User: The target is the inhibitor I9 domain-containing protein from Rhizoctonia solani.

Target sequence: MSESSTVPILRSPENTIPNQYLVMLKDHGDLASHLAWLQQRDSTLDGEPPKCKVIHQFEQVYKGYAAVLTKPVLEDLTKRDDVESIAEDSRPSW

Starting nanobody, numbered sequentially along the chain: QVQLQESGGGLVQPGGSLRLSCAASGDISSILILGWYRQSPGKQRELVATIFSSGGTNHVYSVKGRFTISRENAKNAWYLQMNSLKPEDTGVYYCHALLSNYEASWGQGTQVTVSS

Structure prediction before any mutation:
Amino acid sequence: MSESSTVPILRSPENTIPNQYLVMLKDHGDLASHLAWLQQRDSTLDGEPPKCKVIHQFEQVYKGYAAVLTKPVLEDLTKRDDVESIAEDSRPSW
Amino acid sequence: QVQLQESGGGLVQPGGSLRLSCAASGDISSILILGWYRQSPGKQRELVATIFSSGGTNHVYSVKGRFTISRENAKNAWYLQMNSLKPEDTGVYYCHALLSNYEASWGQGTQVTVSS
Repeated sequence: MSESSTVPILRSPENTIPNQYLVMLKDHGDLASHLAWLQQRDSTLDGEPPKCKVIHQFEQVYKGYAAVLTKPVLEDLTKRDDVESIAEDSRPSW
Repeated sequence: QVQLQESGGGLVQPGGSLRLSCAASGDISSILILGWYRQSPGKQRELVATIFSSGGTNHVYSVKGRFTISRENAKNAWYLQMNSLKPEDTGVYYCHALLSNYEASWGQGTQVTVSS
């Protein structure tokens, strides 16, 4: 089957950081190209200020990043072929 | 400030099973994500599976249905159950922790060899 399905957002039952997510790319994904896309997508029409903010990039270990994401951008991320997983960022609760 | 130690690797025939363990010490409460990675000879280290402090898990396509990441309740230990092993699963398996400050800790690695 093709990768036309959406990537589920792994929810945290508690201690979530509002609007903050961890995004992990597949091994074949290119983090730099992905983030360029993110910046373009976050730029709404008419040059409005970007509302998404990349907090940290993990390329050496996890190919991915932590970011504040708007709902429309988050929804588009769930459809991208280069995304392995998306999870709500949180304070650990082991 | 988290130390990780893998165990459970070994030699196994194709179709066999192994369970890897990752023991953690130090500031365990700071672990946000625990993951298993592997490195095959001549290749780069690759993600295998992750488990988040929230309990969510993810497995990469090549191991989905065969490998399962889990955590032992009330202990500082995480596991990778590996079933239906194939020669291409051969490699050094590493436990990795991403901490809540986004710093990382690696284990030393444990060898898994799948050969006929």

Expert: All structures and effects on binding here are computed, reflecting how a structure prediction model judges the interface rather than any measurement.

User: What does S53T+N58F+L98H+Y102D do to the nanobody?

Expert: It is predicted to be strongly deleterious, and the start remains the reference. Originally, Y102 in CDR3 hydrogen-bonds to target Q20 and D89 and packs against H56, F58 and A66, while L98 lies against target F58 and Y62. In CDR2, S53 meets target P92 and W94, and N58 bonds to E84. The variant has no reliable pose, so blame cannot be assigned.

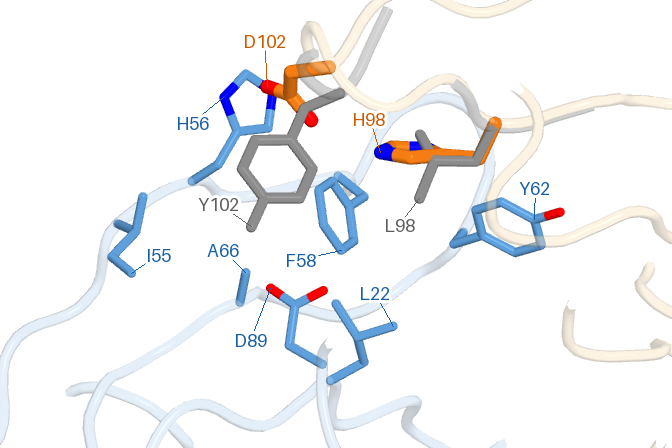
Y102D and L98H, laid onto the earlier pose near target H56, F58, Y62 and D89, with old side chains gray, new ones orange and target residues blue. Dashes in these pictures mark polar contacts in a single prediction; the text goes by what most predictions agree on, which may be fewer bonds.

User: What about T50L+Y102Q?

Expert: Predicted affinity decreases sharply, again without a trustworthy pose. T50 in CDR2 only grazes target M24 and Y62, so losing the well-connected Y102 ring is a plausible cause, though neither change is isolated.

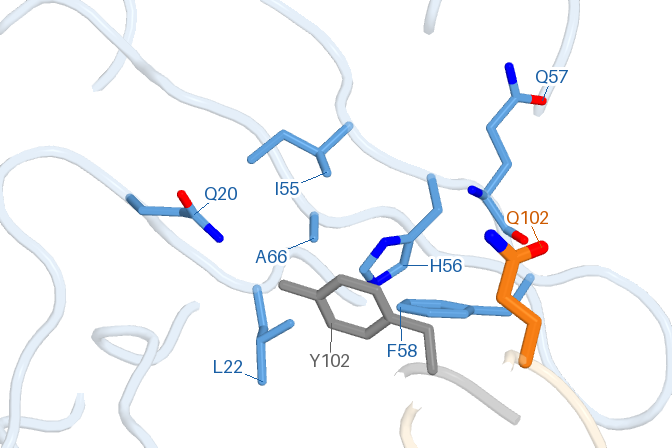
Y102Q near target Q20, H56, F58 and A66.

User: And T50S+I51T+S54D+Y102W?

Expert: This underperforms in silico. Tryptophan keeps an aromatic ring at 102 but lacks tyrosine's hydroxyl, and the CDR2 changes alter light contacts, including S54 against target S12. With no dependable pose, the cause stays uncertain.

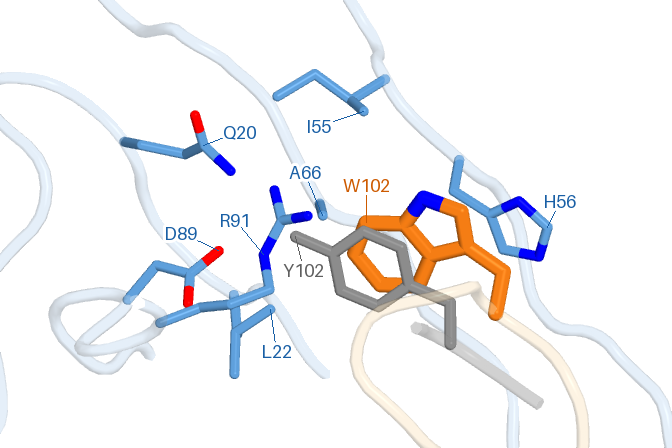
Y102W near target Q20, H56, A66 and D89.

User: What happens with H96T?

Expert: It is predicted to stabilize the complex greatly and becomes the reference. H96 in CDR3 packs against target V61 and Y62. Threonine keeps both contacts and adds side-chain and backbone hydrogen bonds to Y62, while the backbone of binder G35 also bonds to that tyrosine. The smaller polar side chain probably lets Y62 settle in closer.

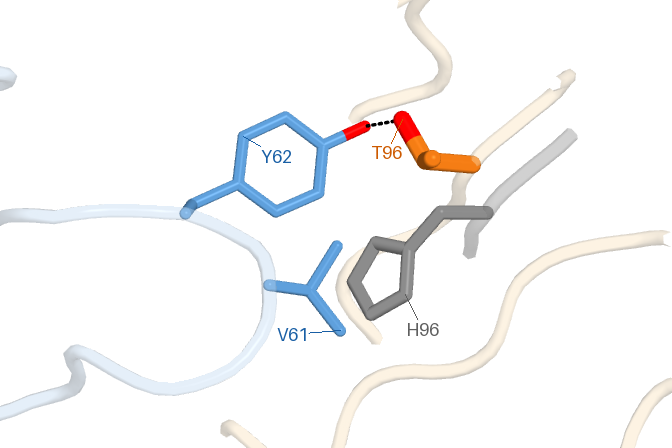
H96T beside target V61 and Y62.

User: How does L34G+N58H fare?

Expert: It outperforms the reference in silico and replaces it. H58 keeps the asparagine's hydrogen bond to target E84 and its contact with S85, adding packing on E84 and a bond to its backbone. Position 34 in CDR1 hardly reaches the target either way. Binder S53 gains bonds to target S93, though G35 loses its bond to Y62. Histidine looks the likelier contributor, but the changes arrive together.

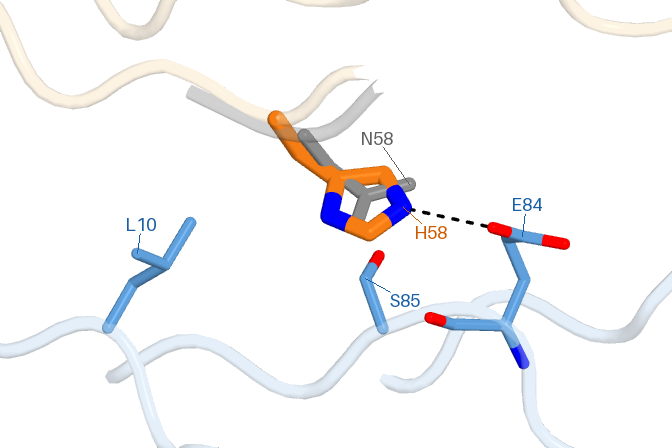
N58H near target L10, E84 and S85.

User: What is the effect of T57Y+T96S?

Expert: The pair is expected to hurt a lot. Position 57 in CDR2 only brushes target L10 with either residue. S96 still touches target V61 and hydrogen-bonds to Y62, but loses the packing and backbone bond to that tyrosine. This suggests threonine's methyl group matters, although T57Y may share the blame.

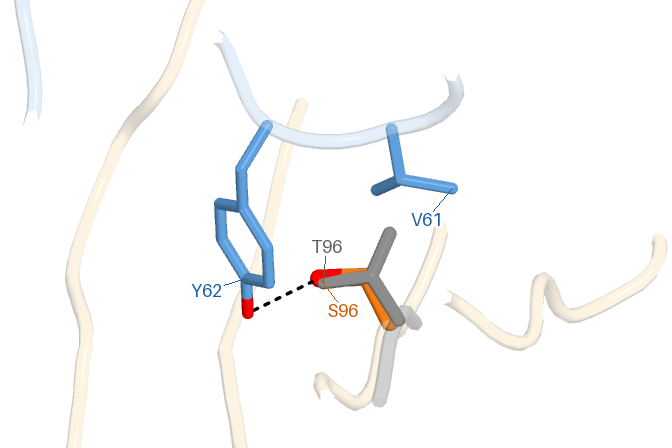
T96S beside target V61 and Y62.

User: And L98F+S105R?

Expert: They are predicted to destabilize the complex severely. F98 keeps leucine's contacts with target F58 and Y62 and reaches L22, but binder L32 loses L22 and I33 loses Y62. The ring may crowd its neighbors. Position 105 in CDR3 stays marginal to target V61, though an effect of the new charge cannot be excluded.

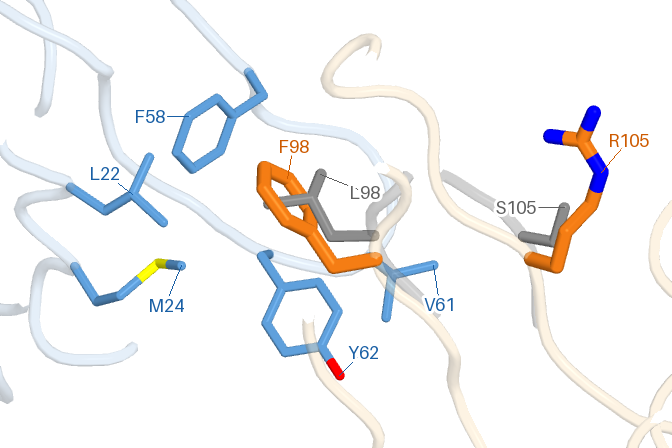
L98F and S105R near target L22, F58, V61 and Y62.

User: What does S54G do?

Expert: It is predicted to be neutral, so the reference stays. S54 rests against target P13, whereas glycine only skims P13 and S93. That small CDR2 contact appears dispensable.

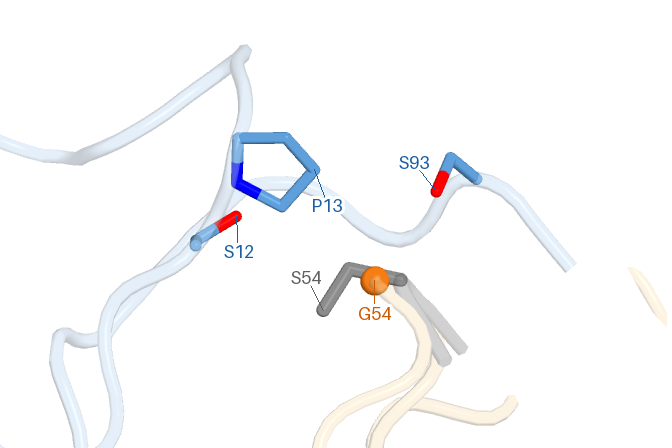
S54G near target S12, P13 and S93.

User: What about L98Y?

Expert: Predicted affinity decreases steeply. Leucine touches both target F58 and Y62, but tyrosine keeps only F58, and binder Y102 loses its contact with target L22. This single change suggests that the hydrophobic patch suits a compact aliphatic side chain better than a large ring with a polar tip.

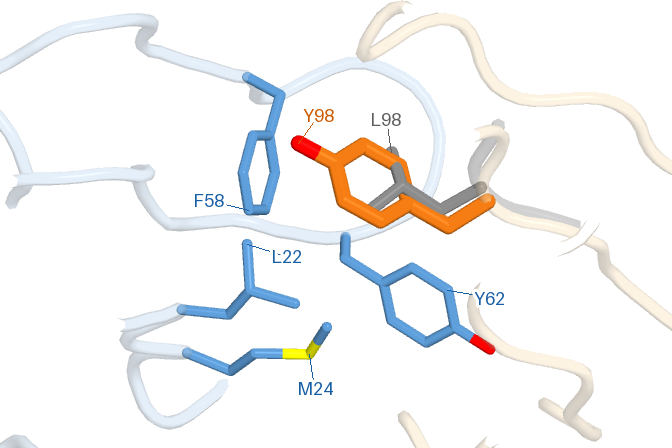
Y98 replacing L98 near target L22, M24, F58 and Y62.

User: How does I33F fare?

Expert: It underperforms badly in silico. I33 in CDR1 packs against target Y62, and phenylalanine extends to L22 and M24 as well. However, binder L32 and F52 both lose L22. The ring seems to displace neighbors, so touching more residues need not mean fitting better.

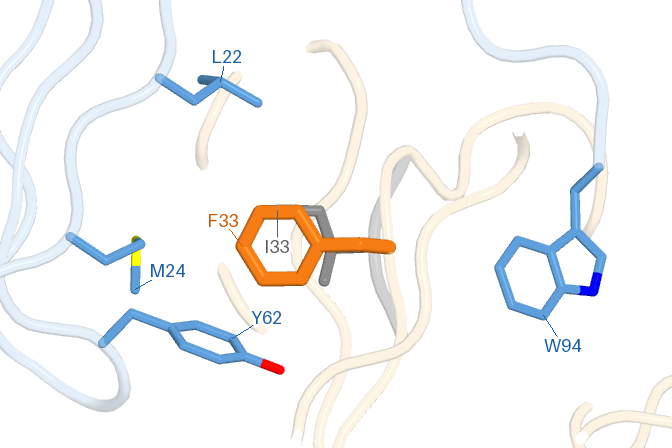
I33F near target L22, M24 and Y62.

User: And A104H?

Expert: It is expected to hurt. A104 in CDR3 sits against target V61 and Y62. Histidine adds contact with F58 and a hydrogen bond to the Y62 backbone, while binder Q44 loses its bond to target D27. The contacts do not readily explain the result.

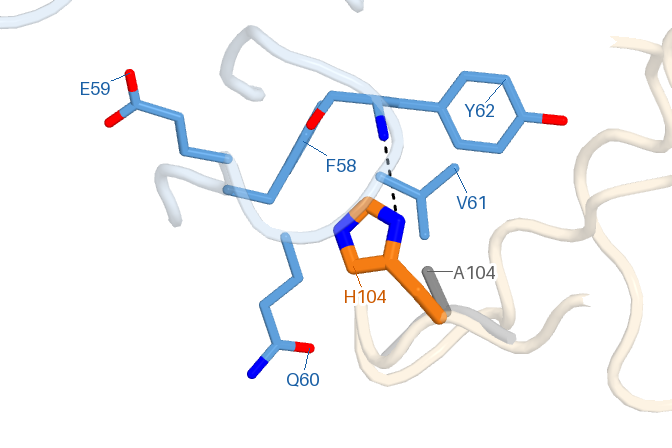
A104H near target F58, V61 and Y62.

User: What happens with L32K+F52L+A104S+S105A?

Expert: Predicted affinity increases, making this the new reference. In CDR1, L32 packs on target L22, whereas K32 forms a salt bridge with D89, bonds to the S90 backbone and lies against P92. L52 keeps target L10 and A87 but gives up L22, which binder I33 regains. S104 retains only target V61, and A105 has no lasting contact. The charge pairing is an appealing explanation, but this step cannot separate the changes.

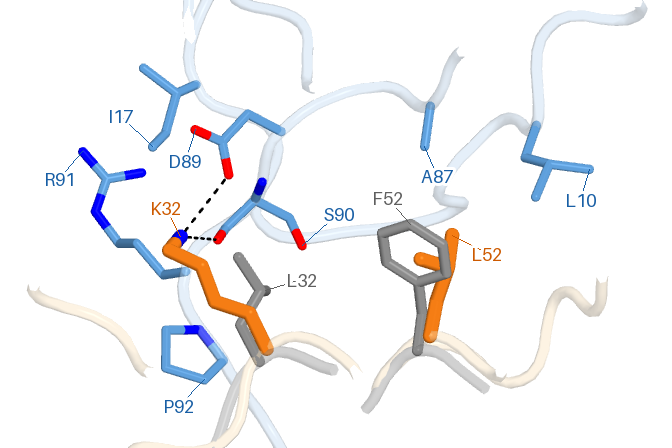
L32K and F52L near target L10, A87, D89, S90 and P92.

User: What is the effect of I51T+T57L?

Expert: The combination is predicted to be deleterious. Position 51 loses its faint contact with target W94, and 57 still only grazes L10. The contacts explain little, though a polar residue at 51 might unsettle CDR2.

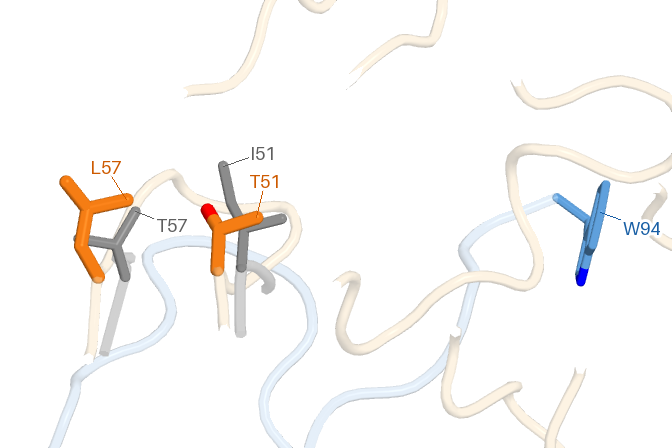
T57L and I51T, with target W94.

User: And I51V?

Expert: Predicted affinity is essentially unchanged, and the reference stays. Valine brushes target W94 as isoleucine does, and presumably preserves the branched, hydrophobic character of the position.

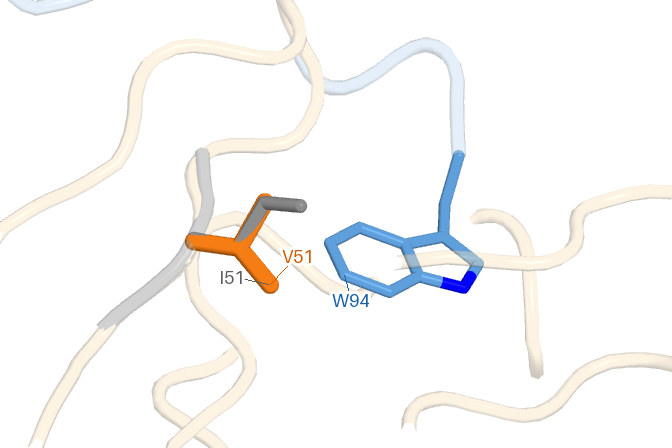
I51V near target W94.

User: What does I28W+S53T+A97S+A105D do?

Expert: It performs about the same in silico and is not kept. Position 28 still packs on target W94, and 97 retains its backbone bond to Y62. T53 keeps W94 and adds packing and a hydrogen bond at target S93, while D105 merely skims V61. Binder Y37 loses target V61 and L52 loses L10, so gains and losses may cancel.

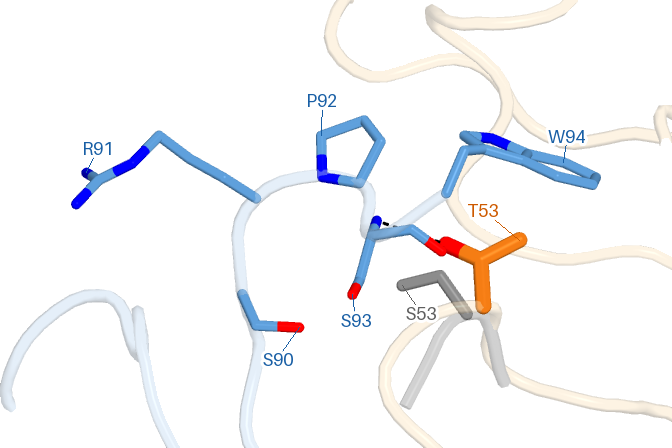
S53T near target P92, S93 and W94.

User: What about S53G+T57I?

Expert: The predicted effect is neutral, leaving the reference in place. Glycine gives up serine's packing on target W94, and I57 remains at the fringe of L10. Neither original side chain appears essential.

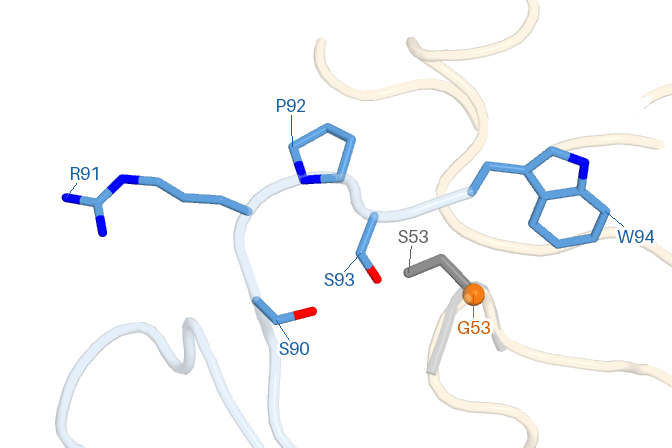
S53G near target P92, S93 and W94.

User: How does L98Y+S100Y+N101D+Y102F fare?

Expert: It is predicted to destabilize the complex heavily. F102 loses the hydrogen bonds to target Q20 and D89 and packs only on H56. Y98 still meets target F58 and Y62, Y100 still meets P92, and D101 loses a faint touch on H56. The missing hydroxyl probably matters, but L98Y is already strongly unfavorable alone in the earlier prediction.

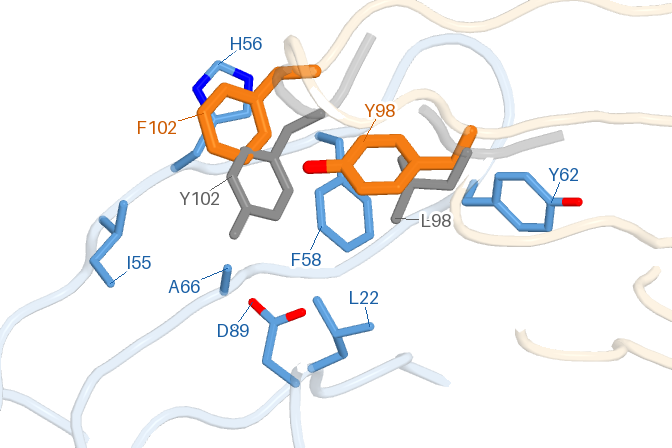
Y102F and L98Y near target H56, F58, Y62 and D89.

User: And H58A?

Expert: Predicted affinity decreases dramatically. Alanine loses histidine's hydrogen bonds to target E84 and its packing on E84 and S85, leaving only glancing contact with L10 and S85. As a lone change, it supports H58 as an anchor.

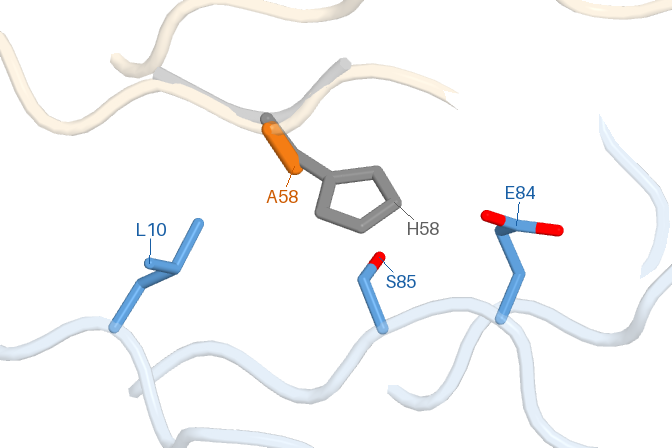
H58A near target L10, E84 and S85.

User: Which design comes out best overall?

Expert: The one carrying H96T, L34G+N58H and L32K+F52L+A104S+S105A. It far outperforms the start in silico, with a confidently modelled interface.

Its sequence: QVQLQESGGGLVQPGGSLRLSCAASGDISSIKIGGWYRQSPGKQRELVATILSSGGTHHVYSVKGRFTISRENAKNAWYLQMNSLKPEDTGVYYCTALLSNYESAWGQGTQVTVSS

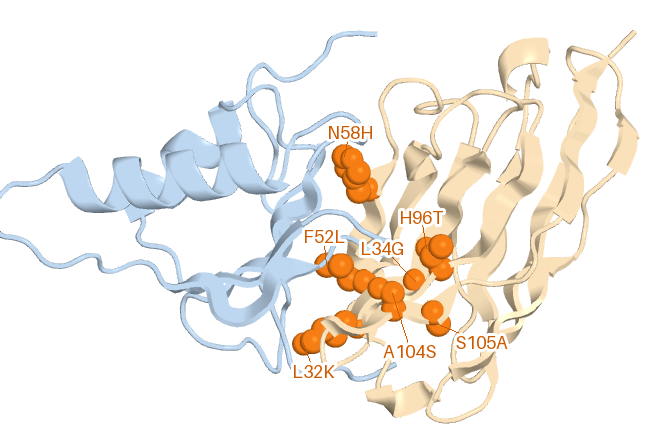
The whole final complex, with the target pale blue, the binder pale orange and side chains that differ from the start as orange spheres.

User: What does this target want from a binder?

Expert: The predictions favor a close fit around target V61 and Y62, with threonine at binder 96 providing both packing and hydrogen bonds, supported by framework Y37, R45 and W106. They favor histidine at 58 against target E84 and S85, and aliphatic I33 and L98 on the hydrophobic patch of target L22, F58 and Y62.

With less certainty, since neither is changed alone, they favor tyrosine at 102, bonding to target Q20 and D89, and lysine at 32, pairing with D89. Binder I28, I31, R71 and W78 pack around target W94, while 53 and 54 tolerate glycine and 51 tolerates valine.

The predictions argue against aromatic rings at 33 and 98, histidine at 96 or 104, and alanine at 58. Extra contacts from a bulkier side chain are no guarantee of better predicted binding, especially when its neighbors lose theirs.